# A nanobody interface with a DUF433 protein

The target is a DUF433 domain-containing protein from Bryobacterales.

Target sequence: MASEHVEQREGVYYLPGTRVSLDSIVYAFREGCSPESIREDFEGLTLARVYGAIAFYLDHQADIDAYLAQRKERWAELERQGTSASPDLQARLERARGSVPFPR

Starting nanobody sequence: QVQLQESGGGLVQPGGSLRLSCAASGFTFLLHDMSWVRQAPEKGLEWVSTILNFEGSTYYKDSVKGRFTVSRDNAKNTLYLQMNSLKPEDAAQYYCAREDMTKPSYTDIDFDLRGQGTQVTVSS

Folding the sequences together gives this model.
């Protein structure tokens, strides 16, 4: 499923060039958060990108709803096993210690 | 007004336990991955633990895995760190931090908000 509004890494859809998952946008949208409210929580995003992600979801709703359900089950399984759900994120977090300036 | 406020630090003996809390306000807490970081006098900032939004997957520095448990209560906008079996090397100022999720996964982790911290002291 190709789109300018999402990219897939390690089986997860993200807003391109970010760690903001499509999951986050969809769950916030379902909770009644406006695109404007979502954008205010993510200083580095444009409003167009938030609206684009929501539009993508609405155009592919059945597929994305299934994807979200499968993701929940996969993460619950990995947690029960004590396994890192994202080896790449684990490695980045380990590298962050002592080398990344703390924002003020 | 966007804020993080840590609490729960204190003085404990080796092997003791503490539970840190971090109250979040002024932003939609449930949308954000949240981390605990710490700073000891002889070290720079050190990542300790992360909990992701919604699904709540957790990540730990190897030296604390099995001893520390990160959790969140989205209804109370609160992040927690349960610290058990504390060691002298765990003594530090502990900060909760909000991750800047707009940065690419291949770049350095960046935090766009932190609190003032809470001190954990482990005395023999």
């Amino acid at each position: 499923m190709a789109s300018e509004h999402v990219e897939q890494r390690e089986g997860v859809y993200y807003l391109p060039g970010t760690r903001v998952s499509l999951d986050s946008i969809v769950y916030a949208f379902r909770e009644g958060c406006s695109p404007e409210s979502i954008r205010e929580d993510f200083e580095g995003l444009t409003l167009a990108r938030v609206y684009g992600a929501i539009a993508f979801y609405l155009d592919h709703q059945a597929d994305i709803d299934a994807y979200l359900a499968q993701r929940k089950e996969r993460w619950a399984e990995l947690e029960r096993q004590g396994t890192s759900a994202s080896p790449d994120l684990q490695a980045r977090l380990e590298r962050a210690r002592g080398s990344v300036p703390f924002p003020r | 007004q966007v804020q993080l406020q840590e609490s729960g630090g204190g003085l404990v003996q080796p092997g003791g336990s503490l539970r840190l809390s971090c109250a979040a306000s002024g932003f939609t807490f449930l949308l954000h991955d949240m981390s605990w970081v710490r700073q000891a006098p002889e070290k720079g900032l050190e990542w300790v633990s992360t909990i992701l939004n919604f699904e709540g997957s957790t990540y730990y520095k190897d030296s604390v895995k099995g001893r520390f448990t990160v959790s969140r209560d989205n209804a109370k906008n609160t992040l927690y760190l349960q610290m058990n079996s504390l060691k002298p090397e765990d003594a530090a100022q502990y900060y909760c931090a909000r991750e800047d999720m707009t940065k690419p996964s291949y770049t350095d982790i960046d935090f766009d908000l932190r609190g003032q911290g809470t001190q954990v002291t482990v005395s023999s």

All structures and binding effects described here are inferred by computation, not observed experimentally.

## CDR2 and the CDR3 backbone

The first step makes E55→G and M101→R in the binder. E55 lies near the like-charged target D23, while M101 pairs its backbone with target R19 and V20 and rests against both and F42. The change is predicted to be strongly deleterious, so the starting design stays. No reliable pose emerges, but an arginine may be poorly suited to a partly hydrophobic site beside the positive target R19.

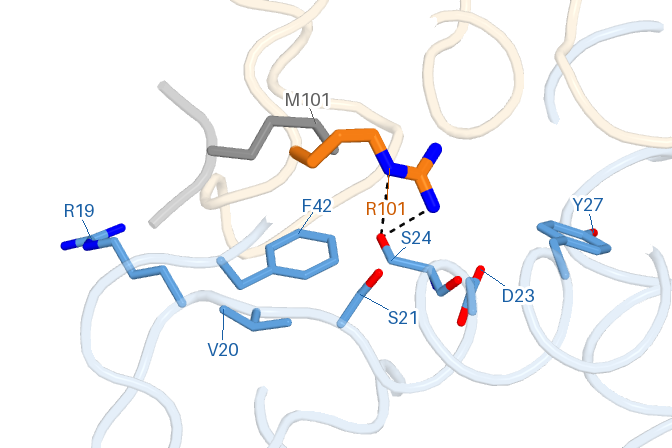
M101→R is shown with the old side chain gray, the new one orange, and target residues including R19, V20 and F42 blue. Each close-up shows one of several predicted models, with close polar atoms joined by dashes; the description keeps to bonds found in a majority of the models.

Next, E55→I replaces the same acid near target D23, and S105→D replaces a serine that hydrogen-bonds to target R9. Computed binding is about the same, and neither is kept. I55 lies against target R71 and W75, and D105 forms a salt bridge with target R9. These plausible contacts do not explain the lack of gain.

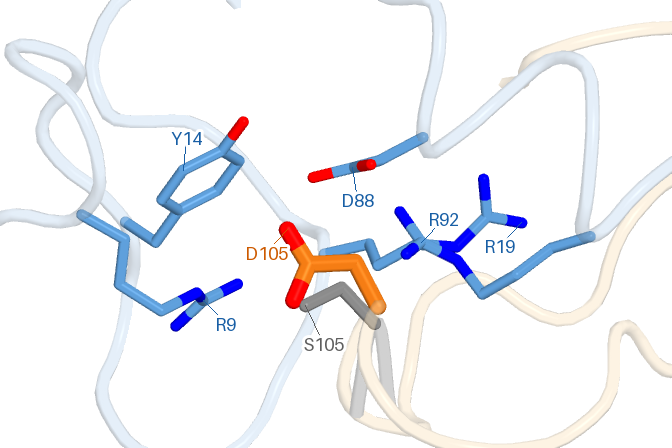
S105→D is shown with target R9, R19 and R92.

H32→V and F54→M replace two rings, the first touching target D41 and F42, the second target S24 and Y27. The pair is predicted to be neutral and is set aside. V32 only grazes target F42, whereas M54 keeps the old contacts and adds target D23. Small losses and gains may cancel.

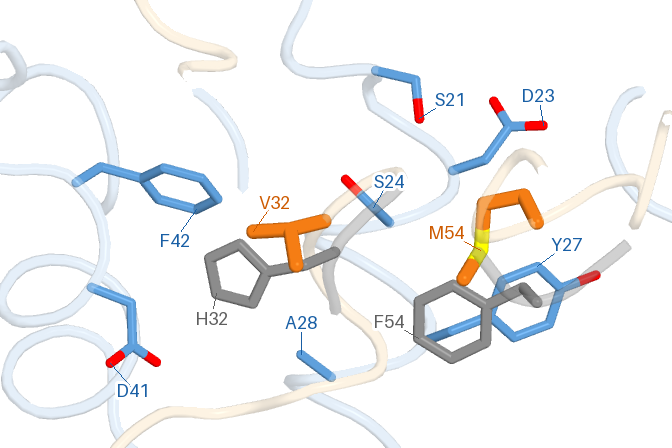
F54→M and H32→V appear with target S24, Y27, D41 and F42.

S57→W enlarges a residue that only brushes target W75 and A85, and M101→R again replaces the methionine against target R19, V20 and F42. The modelled interaction gets weaker, with no dependable pose. Both variants carrying R101 fare poorly, which casts suspicion on it, although neither tests it alone.

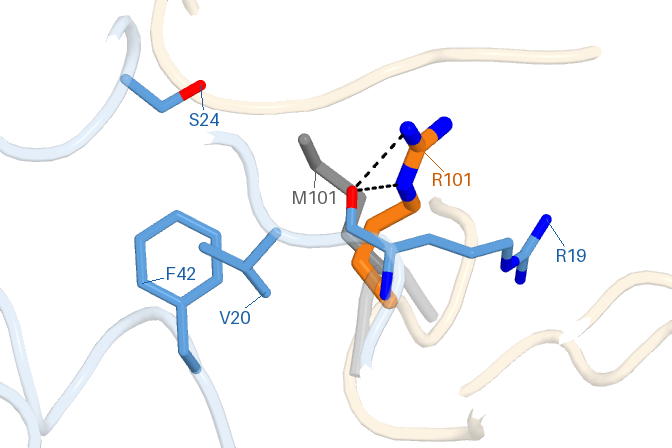
M101→R is shown among target R19, V20, S24 and F42.

Within CDR2, N53→L replaces a hydrogen-bond partner of target S24, and E55→F replaces the acid near target D23. This step is computed to be unfavorable. The binder cannot be placed with confidence, so it is only a guess that two more hydrophobic side chains disturb the loop.

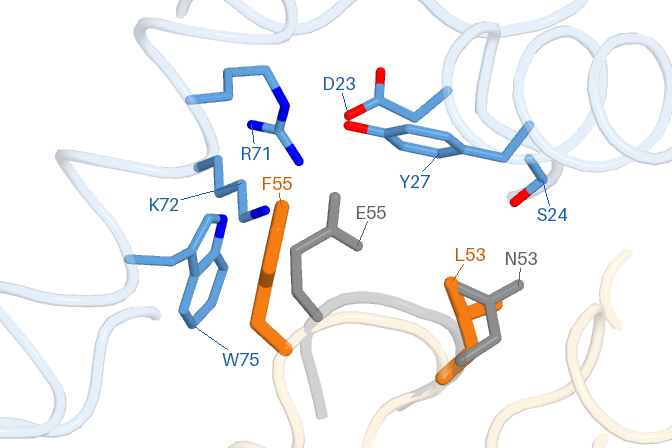
N53→L and E55→F appear with target D23, S24, R71 and W75.

## CDR1 and the region around target R9 and R92

Still on the starting design, L31→F enlarges a residue against target A28, D41 and F42, while S105→A removes the hydroxyl bonded to target R9. Computed binding goes down. F31 keeps the same neighbors, but A105 loses target R9, and binder Y59 loses its hydrogen bond to target S86. Either crowding or the missing polar contacts could be responsible.

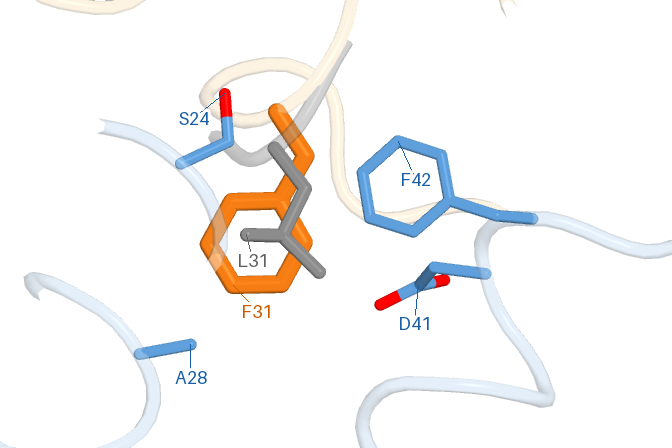
L31→F is shown with target A28, D41 and F42.

In CDR1, T28→R replaces a threonine hydrogen-bonded to target D41, and L30→S changes a residue with no lasting contact. The modelled interaction is essentially unchanged, so the starting design remains. R28 makes a salt bridge to target D41 and hydrogen bonds to target S37. Losses elsewhere, including the bond from binder Y59 to target S86, may offset these.

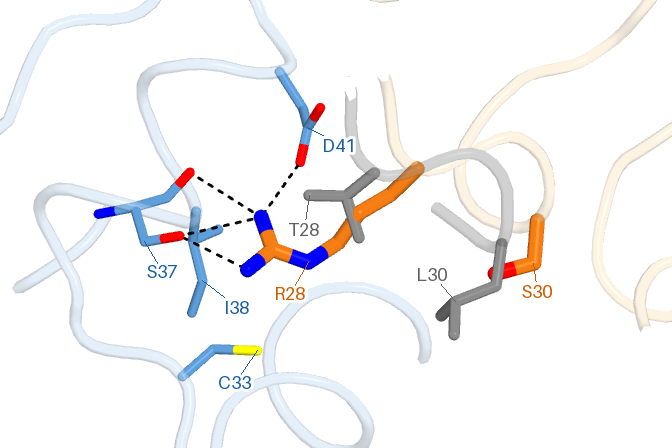
T28→R and L30→S appear with target C33, S37 and D41.

N53→A removes the amide bonded to target S24, and Y106→Q replaces a ring that only skims target R92. The pair is predicted to be deleterious and gives no trustworthy pose. Such modest contacts explain little, though either residue might help to shape its loop.

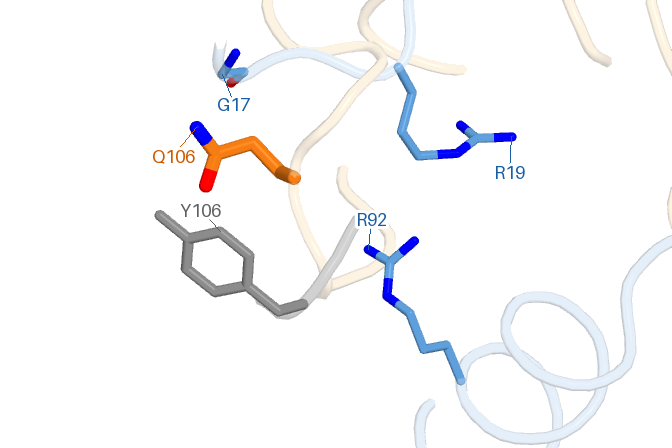
Y106→Q is overlaid on the earlier design's pose, with target G17, R19 and R92.

S105→M and T107→N alter two residues whose backbones bond to target R92, with S105 also engaging target R9. Computed binding holds roughly level, and neither is adopted. M105 settles against target Y14 and R19, while N107 hardly reaches target R92. New packing may compensate for the lost hydrogen bonds.

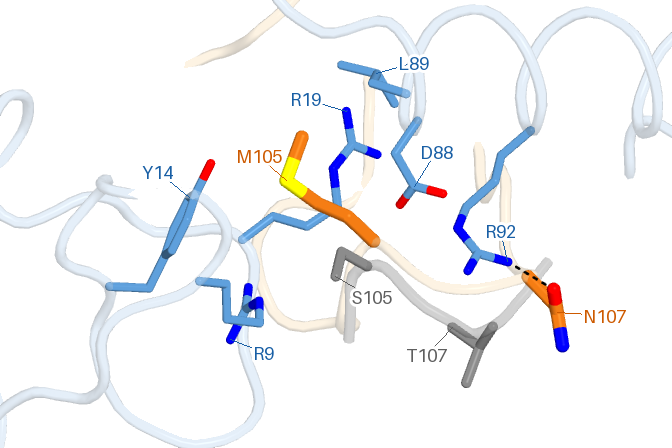
S105→M and T107→N are shown with target R9, Y14, R19 and R92.

P104→E replaces a proline in faint contact with target G17, T18, R19 and R92, and S105→D replaces the serine bonded to target R9. The modelled interaction gets much stronger, and this becomes the best design so far. The pose shifts, and E104 forms a salt bridge with target R9 despite the nearby target E7, while D105 makes little contact. Binder framework residue L45 also gains a backbone pairing with target F102.

Added negative charge plausibly suits this arginine-rich region. S105→D brings no gain alongside E55→I, but without a test of P104→E alone, the credit stays with the pair.

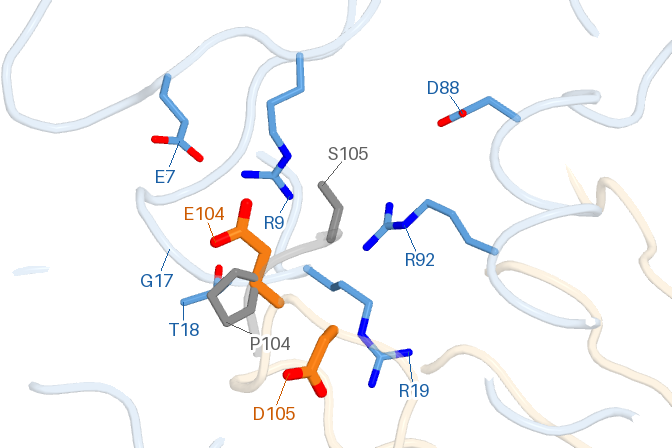
P104→E and S105→D appear with target E7, R9, R19 and R92.

## The surface around target D41 and R19

With E104 and D105 in place, the next step makes T28→N and K103→R. T28 hydrogen-bonds to target D41, and K103 bonds through its backbone to target R19. The pair is predicted to be beneficial and is carried forward. N28 adds a backbone bond and packing with target D41, while R103 keeps the existing backbone bond.

A closer fit at target D41 may help, although the substitutions are not separated. Binder N53 loses its bond to target S24 here, suggesting that this bond is dispensable.

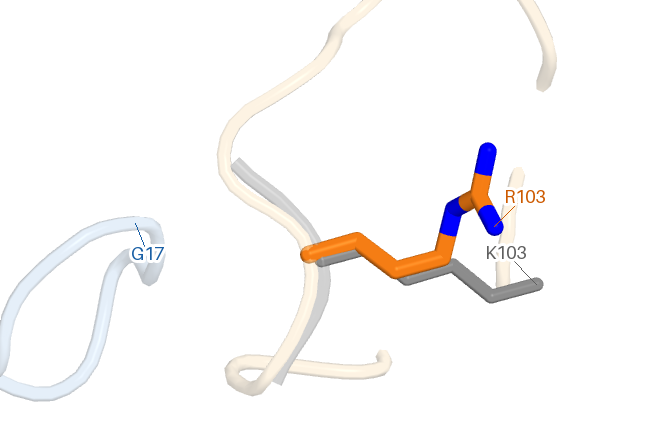
K103→R is shown with target G17.

N28→R changes that new partner of target D41, and L52→N replaces a leucine resting on target L89. Computed binding goes down, and the pair is dropped. R28 engages target C33, S37 and D41, but N52 has no stable contact. Losing hydrophobic packing may cost more than the polar contacts return, since polar groups must give up bonds to water to pair up.

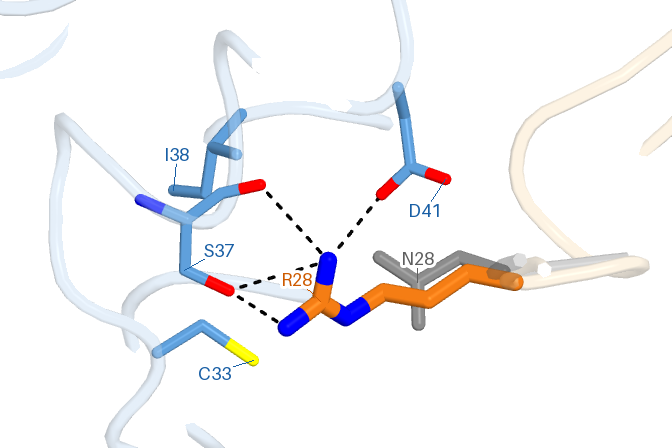
N28→R appears with target C33, S37 and D41.

T102→Y enlarges a threonine nestled against target F42, G44 and L45, and I109→P replaces a residue touching target R97 and F102. The step is computed to be highly unfavorable, leaving no credible pose. The ring may be too bulky for the threonine's niche, or proline may distort the CDR3 backbone.

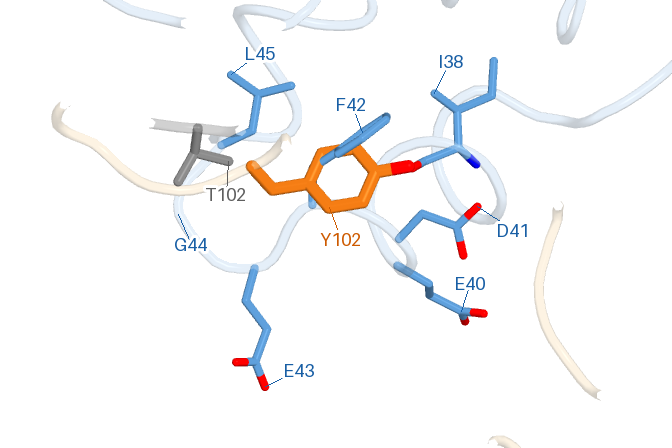
T102→Y is overlaid on the earlier design's pose, with target F42, G44 and L45.

N28→R is now paired with R103→N. N28 bonds to target D41, and the R103 backbone bonds to target R19. Computed binding goes up, making this the best design so far. R28 forms a salt bridge with target D41, hydrogen-bonds to target S37 and touches target C33, while N103 preserves the backbone bond.

Arginine's reach and charge appear to suit this site, and removing a positive charge near target R19 may also help. Because R28 has now appeared in neutral, unfavorable and favorable pairs, its contacts alone cannot account for the outcome.

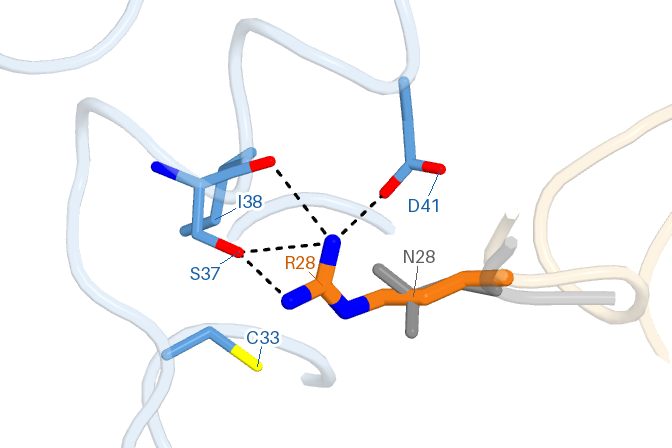
N28→R is shown beside target C33, S37, I38 and D41.

## CDR3 and the target helix from L89 to R97

On the design carrying R28 and N103, L30→Y replaces a leucine now against target Y27, and E104→I removes the acid paired with target R9. The modelled interaction gets much weaker. In a shifted pose, Y30 hydrogen-bonds to target E31, I104 makes only glancing contacts, and binder L45 loses its backbone pairing with target F102. This fits a role for the salt bridge, though Y30 may share the blame.

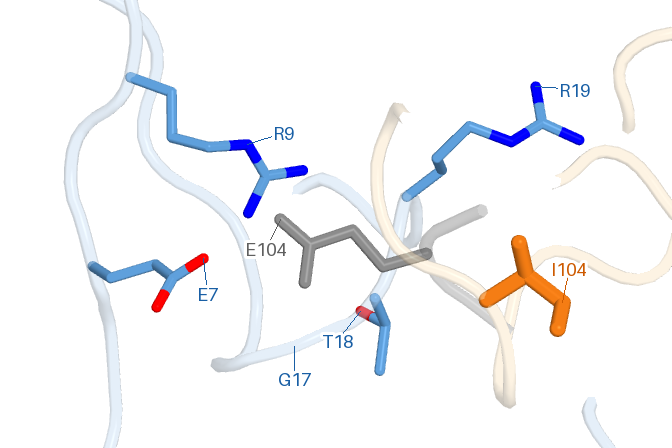
E104→I appears with target E7, R9, G17 and R19.

E55→G removes a side chain that now just grazes target W75. Its companion, Y106→S, removes a ring lying against target R19, L89 and L93, at a residue whose backbone bonds to target R97. The result is predicted to be strongly deleterious. The binder moves, G55 makes little contact, and S106 has only a backbone bond to target R92. Lost aromatic packing is a likely cause, and glycine may also loosen CDR2.

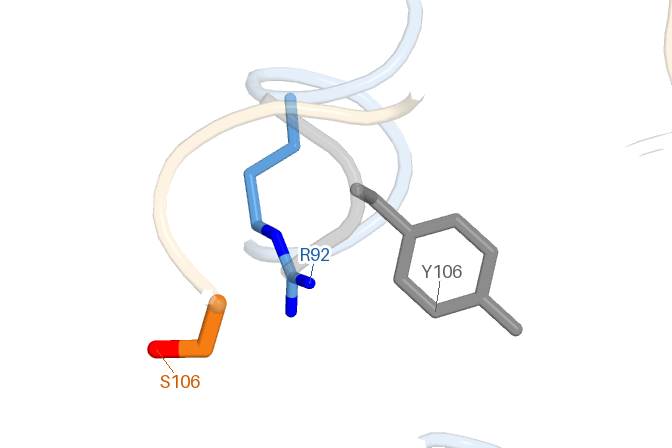
Y106→S is shown with target R92, the old binder overlaid on the new pose.

T102→F replaces the binder threonine against target F42, G44 and L45, while F111→D replaces a ring against target R97 and F102. Computed binding drops sharply, and no pose is reliable enough to interpret. Both aromatic replacements of binder T102 accompany large losses, consistent with limited room, but swapping the hydrophobic F111 for a charge could be just as costly.

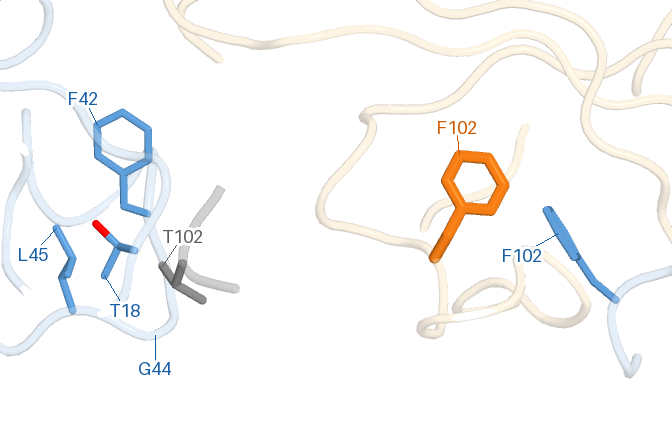
Binder T102→F is overlaid on the earlier design's pose, with target F42, G44 and L45.

L30→V shortens the residue touching target Y27. Alongside it, Y59→N replaces a tyrosine that spans target A85, S86, L89, Q90 and L93 and bonds to the S86 backbone. The pair is computed to be very unfavorable. The pose changes, V30 loses steady contact, and N59 retains only target L89 and L93. The smaller side chains probably cannot cover the same surface.

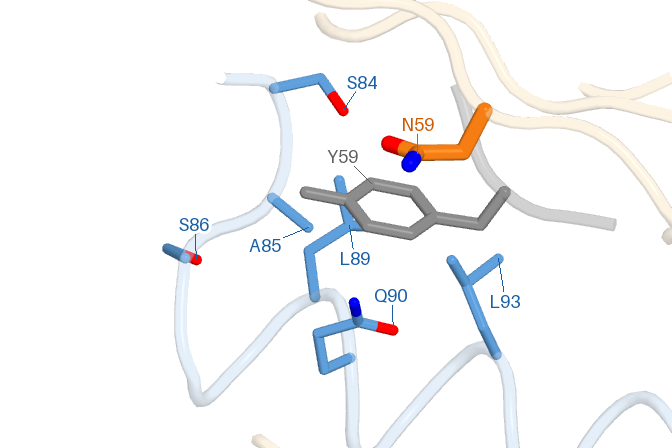
Y59→N appears with target A85, S86, L89, Q90 and L93.

S35→E lengthens a residue that scarcely reaches target R97, and L52→F enlarges the leucine on target L89. The modelled interaction weakens greatly. E35 gains a salt bridge to target R97 and F52 still meets target L89, but binder L45, Y59 and K61 lose hydrogen bonds to the target backbone. The larger side chains may disturb the surrounding fit.

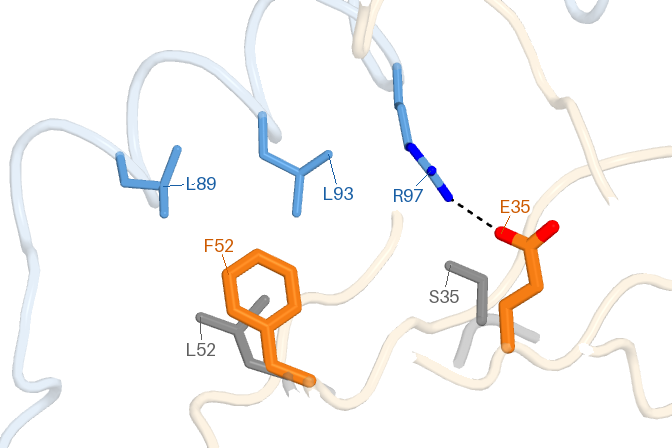
L52→F and S35→E are shown with target L89, L93 and R97.

## The interface as a whole

The best design overall carries T28→R, K103→N, P104→E and S105→D, and its predicted binding is much stronger than that of the starting nanobody.

Final sequence: QVQLQESGGGLVQPGGSLRLSCAASGFRFLLHDMSWVRQAPEKGLEWVSTILNFEGSTYYKDSVKGRFTVSRDNAKNTLYLQMNSLKPEDAAQYYCAREDMTNEDYTDIDFDLRGQGTQVTVSS

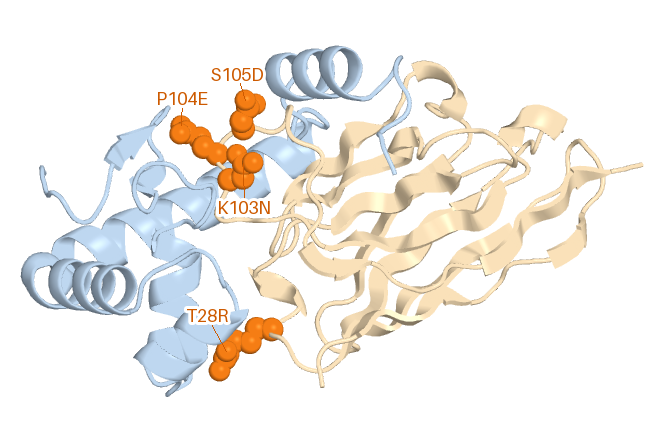
The final complex has the target in pale blue and the binder in pale orange, with side chains that differ from the start as orange spheres.

The predictions favor complementary charges around a well-packed center. The best design sets binder E104 against target R9, binder D33 and E99 against target R19, and binder R28 against target D41. Binder position 103 contacts through its backbone and accepts a neutral side chain, while position 105 accepts an acid. Since substitutions are always tested in pairs, each individual preference remains an inference.

For packing, the models favor keeping the binder's hydrophobic M101 and small T102 near target F42. They also favor leucine at binder position 52 and tyrosines at 59 and 106 along the target's L89 and L93 surface. Binder W47, I109 and F111 supply hydrophobic contacts to target F102, whose backbone pairs with binder L45.

The predictions argue against arginine at binder position 101, aromatic rings at 102, nonpolar replacements for N53 or E104, and loss of the rings at 59, 106 and 111. They favor a new salt bridge when the surrounding packing and backbone bonds largely survive with it.